The target is a DUF2267 domain-containing protein.

Target sequence: MISDRHAPSQQSYGAAYEQMLEKVRYEGAYPTRERAEEAIRLVLAGLGRQVTGDERVDLARCLPVEAARVLTAQIPDTQPLTGWAFVKDLATRTGASLATTRWDTGSVFSAVAAYAGSDLITRILRQLPSGYALLFGRAELTTAA

Starting minibinder sequence: SSEKMYKKLALRLIFWGVSPKDQKKALKKLKKILKKAERLGPGGAEQMRIEFIAVFEEAAALV

The two are predicted to dock like this:
Amino acid sequence: MISDRHAPSQQSYGAAYEQMLEKVRYEGAYPTRERAEEAIRLVLAGLGRQVTGDERVDLARCLPVEAARVLTAQIPDTQPLTGWAFVKDLATRTGASLATTRWDTGSVFSAVAAYAGSDLITRILRQLPSGYALLFGRAELTTAA
Amino acid sequence: SSEKMYKKLALRLIFWGVSPKDQKKALKKLKKILKKAERLGPGGAEQMRIEFIAVFEEAAALV
């Protein structure tokens, strides 16, 4: 039988990544897992351009393999970005609003924190410029001045 | 329950460079959005996200 050897593009994701997709979809209030995955890929690519060294390796090991591949496929930027510049950079790359990009960043970082655990996130925050604590949900509102 | 989840989402919307007064105004708007989403039930989550993003867009225009 001449079967269709070019099957429709159906991803075969591992259970851990499917759980991450649903976690981000639910917590980010996305209408579909596909919309949540767009946010995951954008934000993890951005994070992969910033996090280096042991923290990068440890983070990749905590994430589902599909997410880790997005993170580790990036070449870290030579100039680190603040948390504000991180959001602005992603918005510029996609043409999306800052508000949408901030929401996507916060939604994905919440899931990343759940996988990485508090100690690793603390190490990552020490490595990065200011402003990422807010994106990871470790913010004090009184420090905005 | 859903109020706790929506409060977590509201706390993710933190505005850099926006004055404490303007942040307080934005948080009041977010609280109203949460109450509306509670009345809409599970189907209100996407509307809540859209309205939260609109609050941030307004605040970000001040920076």

All structures and binding outcomes here come from computation, not from experiment.

## Step 1: Position 8

Problem: The starting design, the first reference, has no reliable pose from which to read contacts. Its helix 1 takes K to I at position 8. Is the variant predicted to be a tighter or a looser binder?

Solution: Tighter, and it becomes the reference. I8 rests against target Y26 and E27. A branched hydrocarbon probably suits the tyrosine ring better than a flexible, charged lysine does.

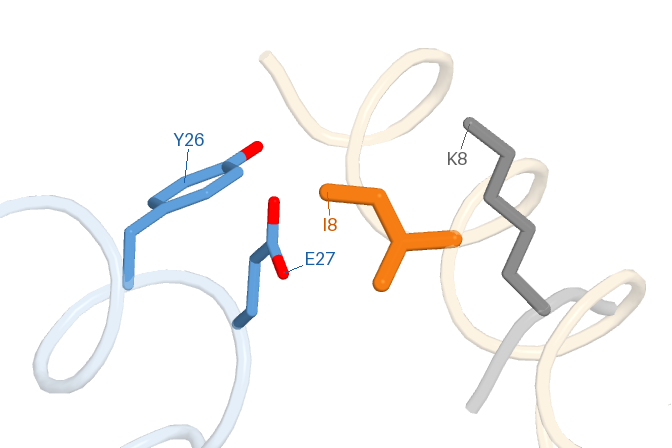
K to I at position 8, with the old side chain gray, the new one orange, and target Y26 and E27 blue. Only one of the repeated predictions is pictured each time, with dashes for its possible hydrogen bonds; the discussion ignores those that don't recur across predictions.

## Step 2: Positions 4, 49, 52 and 57

Problem: Helix 1 takes K to G at position 4, while helix 3 takes R to Q at position 49, F to V at position 52 and E to D at position 57. K4 touches target Y26, F52 target A29 and W103, and E57 target A99. R49 meets target A29 and Y30, forms a salt bridge with D104 and lies near the like-charged R35. Are these swaps likely to harm binding?

Solution: No, they are predicted to help greatly, and all are kept. Q49 still meets target A29 and Y30 and hydrogen-bonds to the G28 backbone. G4 grazes target Y26, V52 retains W103, and D57 retains A99. Binder M5 and M48 gain target A29, and binder R12 gains target S107. Less bulk may let the helices settle, but no swap can be credited alone.

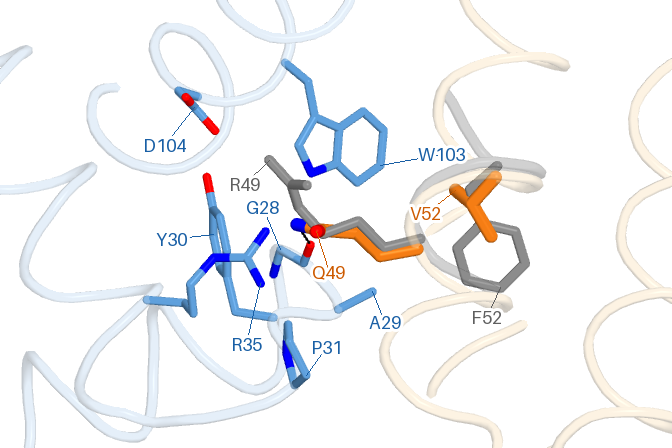
R to Q at position 49 and F to V at position 52, near target G28, A29, Y30 and W103.

## Step 3: Positions 12 and 52

Problem: The swaps are R to L at position 12 and V to W at position 52. In helix 1, R12 lies against target W103 and S107, hydrogen-bonding to S107 and the E27 backbone. V52 also touches target W103. How is the variant expected to bind?

Solution: Far more weakly than the reference, which stays. No reliable pose emerges. Leucine cannot make arginine's side-chain hydrogen bonds, and tryptophan may crowd target W103.

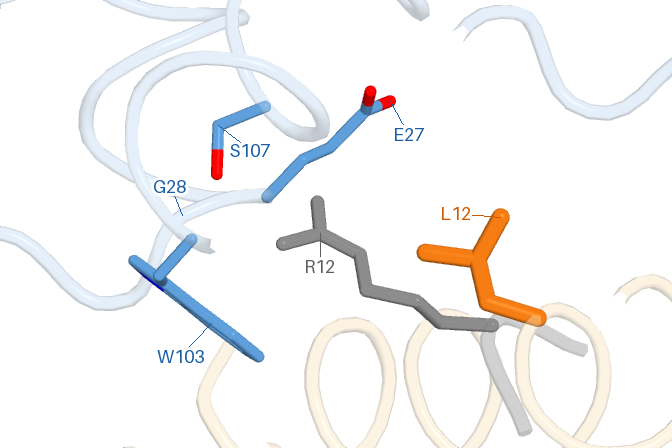
R to L at position 12, laid onto the earlier pose beside target E27, W103 and S107.

## Step 4: Positions 12 and 46

Problem: R to L at position 12 now comes with E to Q at position 46. In helix 3, E46 touches target P31 and forms a salt bridge with target R35. Would predicted binding remain the same?

Solution: No, it would fall sharply, and neither swap is kept. The pose is uncertain, perhaps because the salt bridge and binder R12's hydrogen bonds go together.

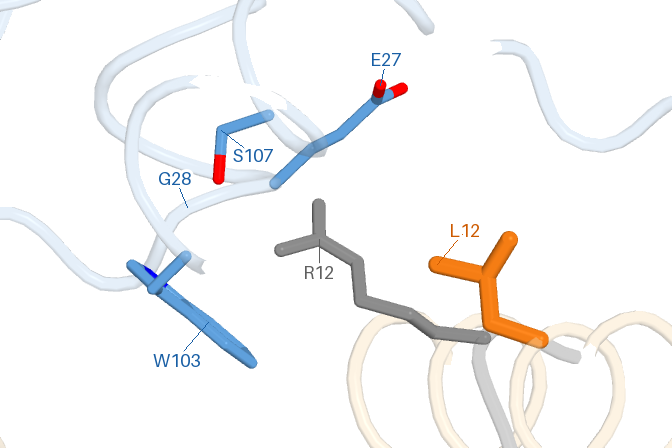
R to L at position 12, overlaid on the earlier pose near target E27, G28 and S107.

## Step 5: Positions 53 and 56

Problem: Helix 3 takes I to V at position 53 and F to H at position 56. I53 sits against target A99, T100 and W103, and F56 against that same tryptophan. Is the variant predicted to be a poorer binder?

Solution: Yes, far poorer, so the reference stands. The binder cannot be placed reliably. Both side chains shrink and histidine is more polar, which may weaken the hydrophobic cover over target W103.

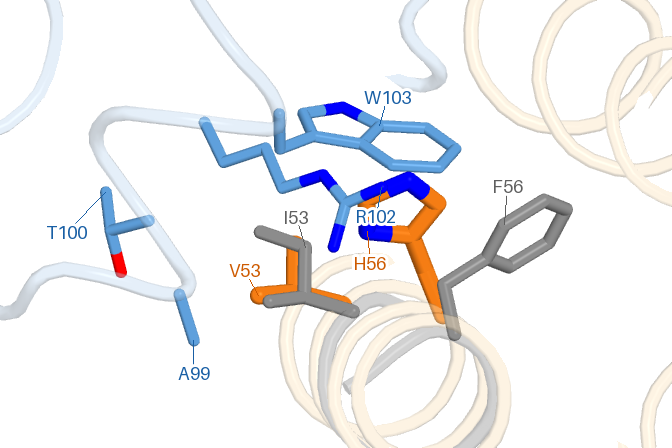
I to V at position 53 and F to H at position 56, laid onto the earlier pose by target A99 and W103.

## Step 6: Positions 1 and 12

Problem: The swaps are S to M at position 1 and R to Q at position 12. The backbone of terminal S1 hydrogen-bonds to target Y26, while R12 bonds to target E27 and S107. Is the pair a predicted improvement or a liability?

Solution: A serious liability, and it is dropped. No dependable pose remains. Glutamine may be too short to replace arginine's bonds, though its effect is not isolated.

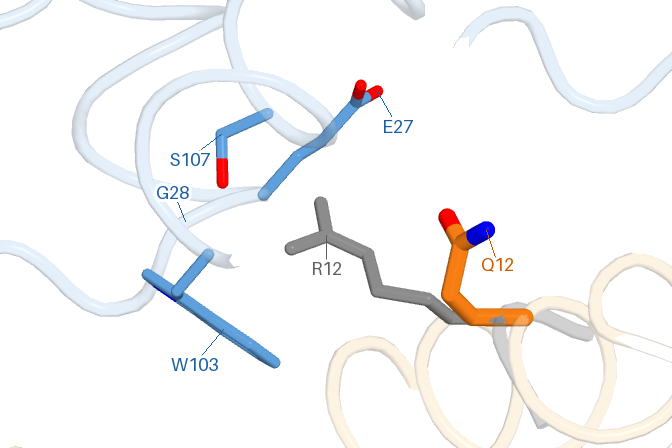
R to Q at position 12, placed on the earlier pose with target E27, W103 and S107.

## Step 7: Positions 53 and 60

Problem: Helix 3 takes I to K at position 53 and A to I at position 60. I53 covers target A99, T100 and W103, whereas A60 only brushes target R102. Is modelled binding tighter or looser?

Solution: Much looser, with no settled pose, and the reference holds. Burying lysine's charge against a largely nonpolar patch is a plausible cost.

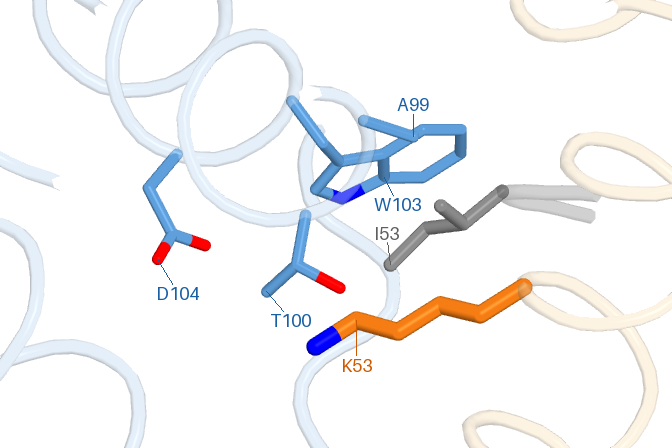
I to K at position 53, with target A99, T100, W103 and D104.

## Step 8: Positions 15, 49, 53 and 56

Problem: The swaps are F to Q at position 15, Q to F at position 49, I to L at position 53 and F to V at position 56. F15, in helix 1, touches target G137. Q49 bonds to the target's G28 backbone, and I53 and F56 share target W103. Is harm to binding likely?

Solution: Yes, severe harm is predicted, and nothing is kept. The pose is unresolved. A lost hydrogen bond and reshaped hydrophobic contacts could both contribute.

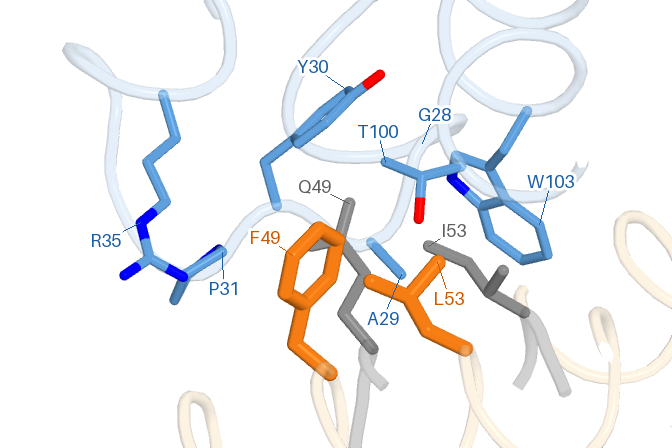
Q to F at position 49 and I to L at position 53, near target G28, A29 and W103.

## Step 9: Positions 9 and 53

Problem: The binder takes L to V at position 9, in helix 1, and I to A at position 53. Both old residues lean on target W103. How does predicted binding compare with the reference?

Solution: It is far weaker, and the reference stays. No trustworthy pose appears, possibly because the shorter side chains leave gaps around the tryptophan.

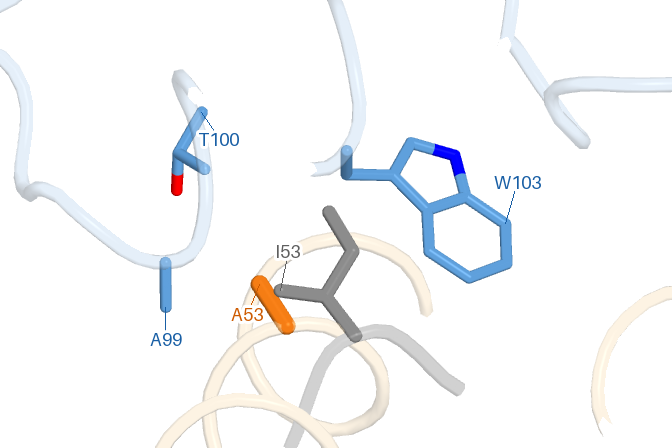
I to A at position 53, with target A99, T100 and W103.

## Step 10: Positions 45 and 53

Problem: Helix 3 takes A to G at position 45 and I to E at position 53. A45 touches target P31, and I53 target A99, T100 and W103. Would computed binding be unchanged?

Solution: No, it would drop steeply, and both swaps are discarded. The binder's placement is unclear. Glycine may loosen the helix, and glutamate probably suits the nonpolar patch poorly.

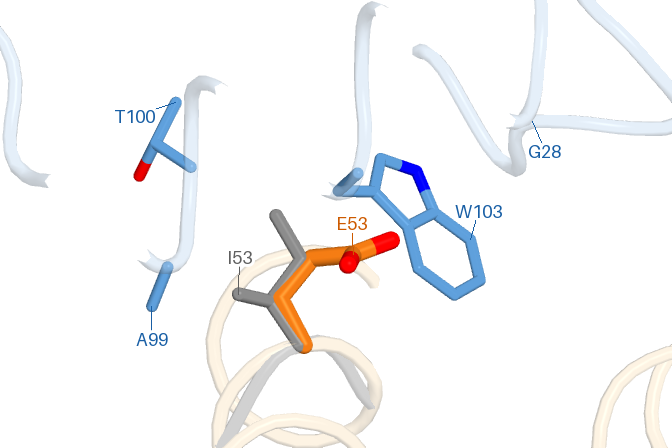
I to E at position 53, laid onto the earlier pose beside target A99, T100 and W103.

## Step 11: Positions 12 and 15

Problem: Helix 1 takes R to D at position 12 and F to D at position 15. R12 contacts target E27, W103 and S107, and F15 target G137. Is a poorer binder expected?

Solution: Yes, a much poorer one, so the reference remains. In a shifted pose, D12 forms a salt bridge with target R102, and D15 grazes target L134. Binder I8 and L11 also reach L134, but binder S1 and M5 lose target Y26. The new contacts apparently cannot offset the losses.

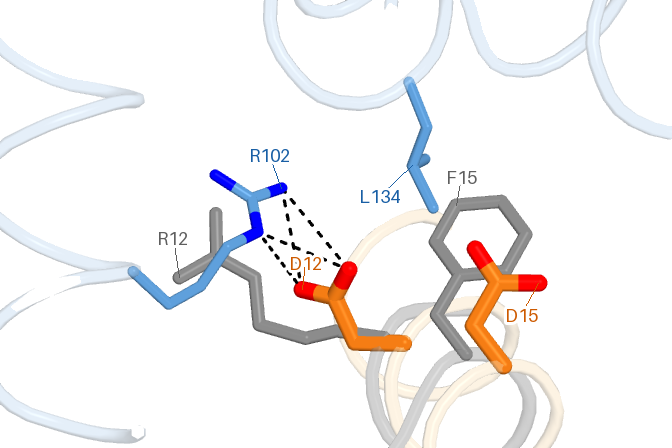
R to D at position 12 and F to D at position 15, near target R102 and L134, with the old binder laid onto the new pose.

## Step 12: Position 12

Problem: R to D at position 12 comes alone, replacing the side chain that bonds to target E27 and S107. Is it predicted to help or hinder binding?

Solution: It hinders greatly and is not kept. D12 pairs with target R102 in a different pose, but that salt bridge seems insufficient to replace arginine's contacts.

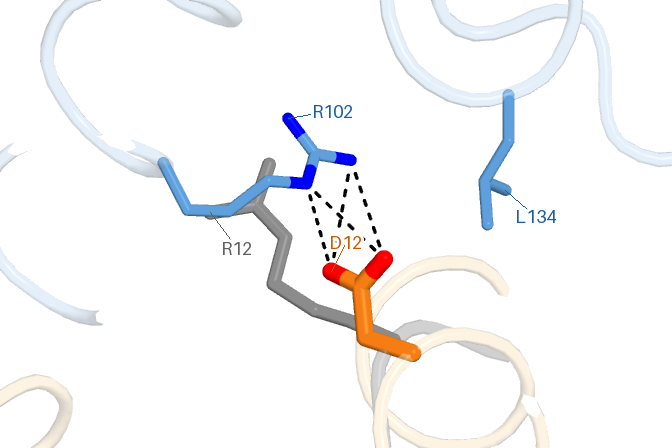
R to D at position 12, near target R102 and L134, with the old binder laid onto the new pose.

## Step 13: Positions 12 and 49

Problem: R to D at position 12 is joined by Q to R at position 49. R12 bonds to target E27 and S107, while Q49 bonds to target G28 and touches A29 and Y30. Is predicted binding tighter or looser?

Solution: Tighter, making this the reference. The pose shifts, and D12 forms a salt bridge with target R102. R49 hydrogen-bonds to the target's A29 backbone and lies along W103, despite the like-charged R35 nearby. Binder I8 moves to target L134, G137 and A139, while binder S1 and M5 release target Y26. Only R49 separates this variant from step 12, so its long side chain probably supports the pose that D12 favors.

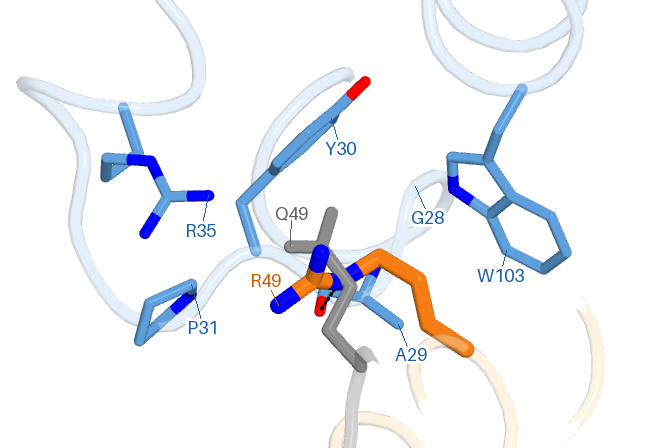
Q to R at position 49, with target G28, A29, R35 and W103.

## Step 14: Position 48

Problem: Helix 3 takes M to I at position 48, where methionine now touches target W103. Is this likely to be harmful?

Solution: Yes, predicted binding weakens, and M48 stays. I48 makes no lasting target contact, suggesting that a shorter, branched side chain lacks the reach.

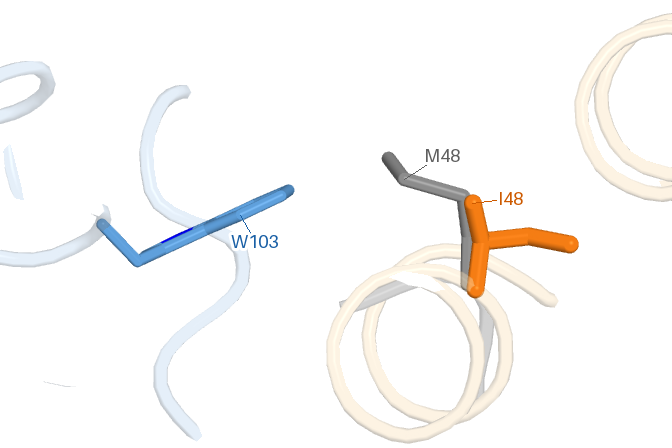
M to I at position 48, beside target W103.

## Step 15: Positions 15 and 56

Problem: The swaps are F to V at position 15 and F to M at position 56. F15 now rests on target W84, and F56 skims target A99. How is the variant expected to bind?

Solution: More tightly than the reference, which it replaces. V15 and M56 keep those same contacts. Binder M5 gains target W103, D12 settles against target R102, and D57 hydrogen-bonds to the target's A99 backbone. Smaller side chains may allow a closer fit, though neither swap is tested alone.

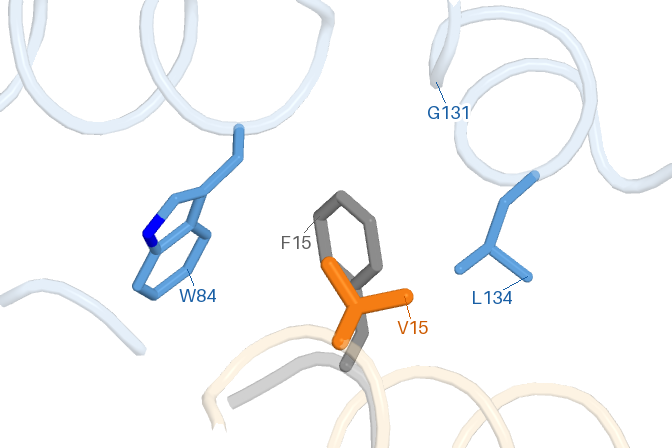
F to V at position 15, with target W84, G131 and L134.

## Step 16: Positions 5, 8, 48 and 56

Problem: The swaps are M to A at position 5, I to V at position 8, M to Y at position 48 and M to Y at position 56. M5 (helix 1) and M48 touch target W103, I8 meets target L134, G137 and A139, and M56 brushes target A99. Would predicted binding stay level?

Solution: No, it would fall greatly, so the reference stands. A5 has no stable contact, and V8 keeps only target L134. Y48 retains target W103 and Y56 meets target A99 and R102, but binder W16 loses A99 and D57 loses its hydrogen bond there. Trimming helix 1 while enlarging helix 3 may spoil the fit.

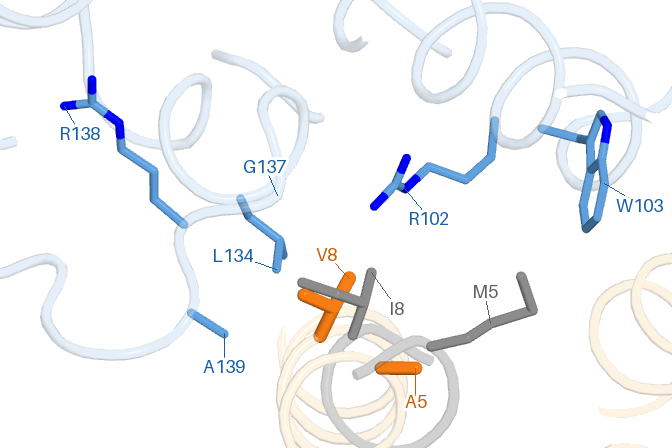
I to V at position 8 and M to A at position 5, near target W103, L134, G137 and A139.

## Step 17: Positions 46, 53, 57 and 60

Problem: Helix 3 takes E to H at position 46, I to F at position 53, D to H at position 57 and A to R at position 60. E46 touches target P31, I53 covers target A99, T100 and W103, and D57 hydrogen-bonds to target S97 and A99. A60 has no consistent partner. Is this a predicted gain or a liability?

Solution: A major liability, and it is not adopted. No reliable pose remains. Crowding at position 53 or loss of D57's bonds could be responsible.

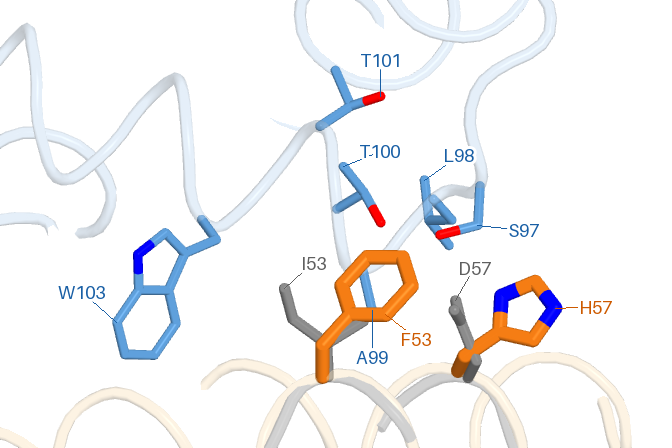
I to F at position 53 and D to H at position 57, laid onto the earlier pose near target S97, A99 and W103.

## What the predictions favor

The best design is that of step 15, predicted to bind far better than the start and with a confidently modelled interface.

Final sequence: SSEGMYKILALDLIVWGVSPKDQKKALKKLKKILKKAERLGPGGAEQMRIEVIAVMDEAAALV

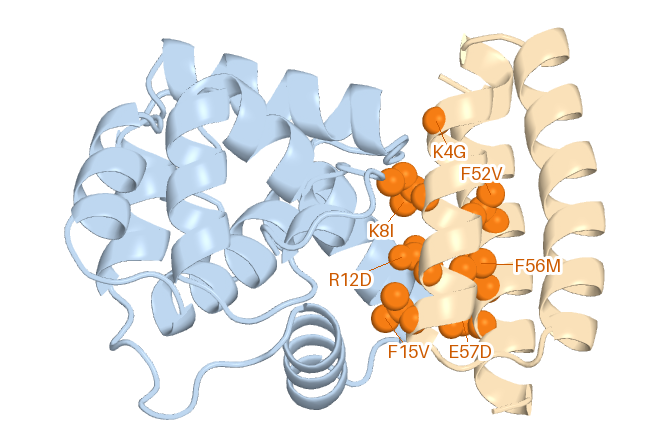
The final complex, with the target pale blue, the binder pale orange and side chains that differ from the start as orange spheres.

The predictions favor surrounding target W103 with binder M5, M48, V52 and I53 and the long stem of R49. Helix 1 adds further hydrophobic contacts: I8 and L11 meet target L134 and A139, while V15 and W16 meet target W84. The favored polar links join binder D12 to target R102, R49 to the target's A29 backbone, and D57 to target S97 and A99.

Binder positions 12 and 49 are best chosen together, since R12 with Q49 fares well, D12 with R49 better, and D12 with Q49 poorly. The predictions disfavor isoleucine at position 48, where reach seems to matter. They also suggest keeping isoleucine at position 53: every variant replacing it, whether with a smaller, larger, charged or differently branched side chain, fares far worse, although each carries other swaps too.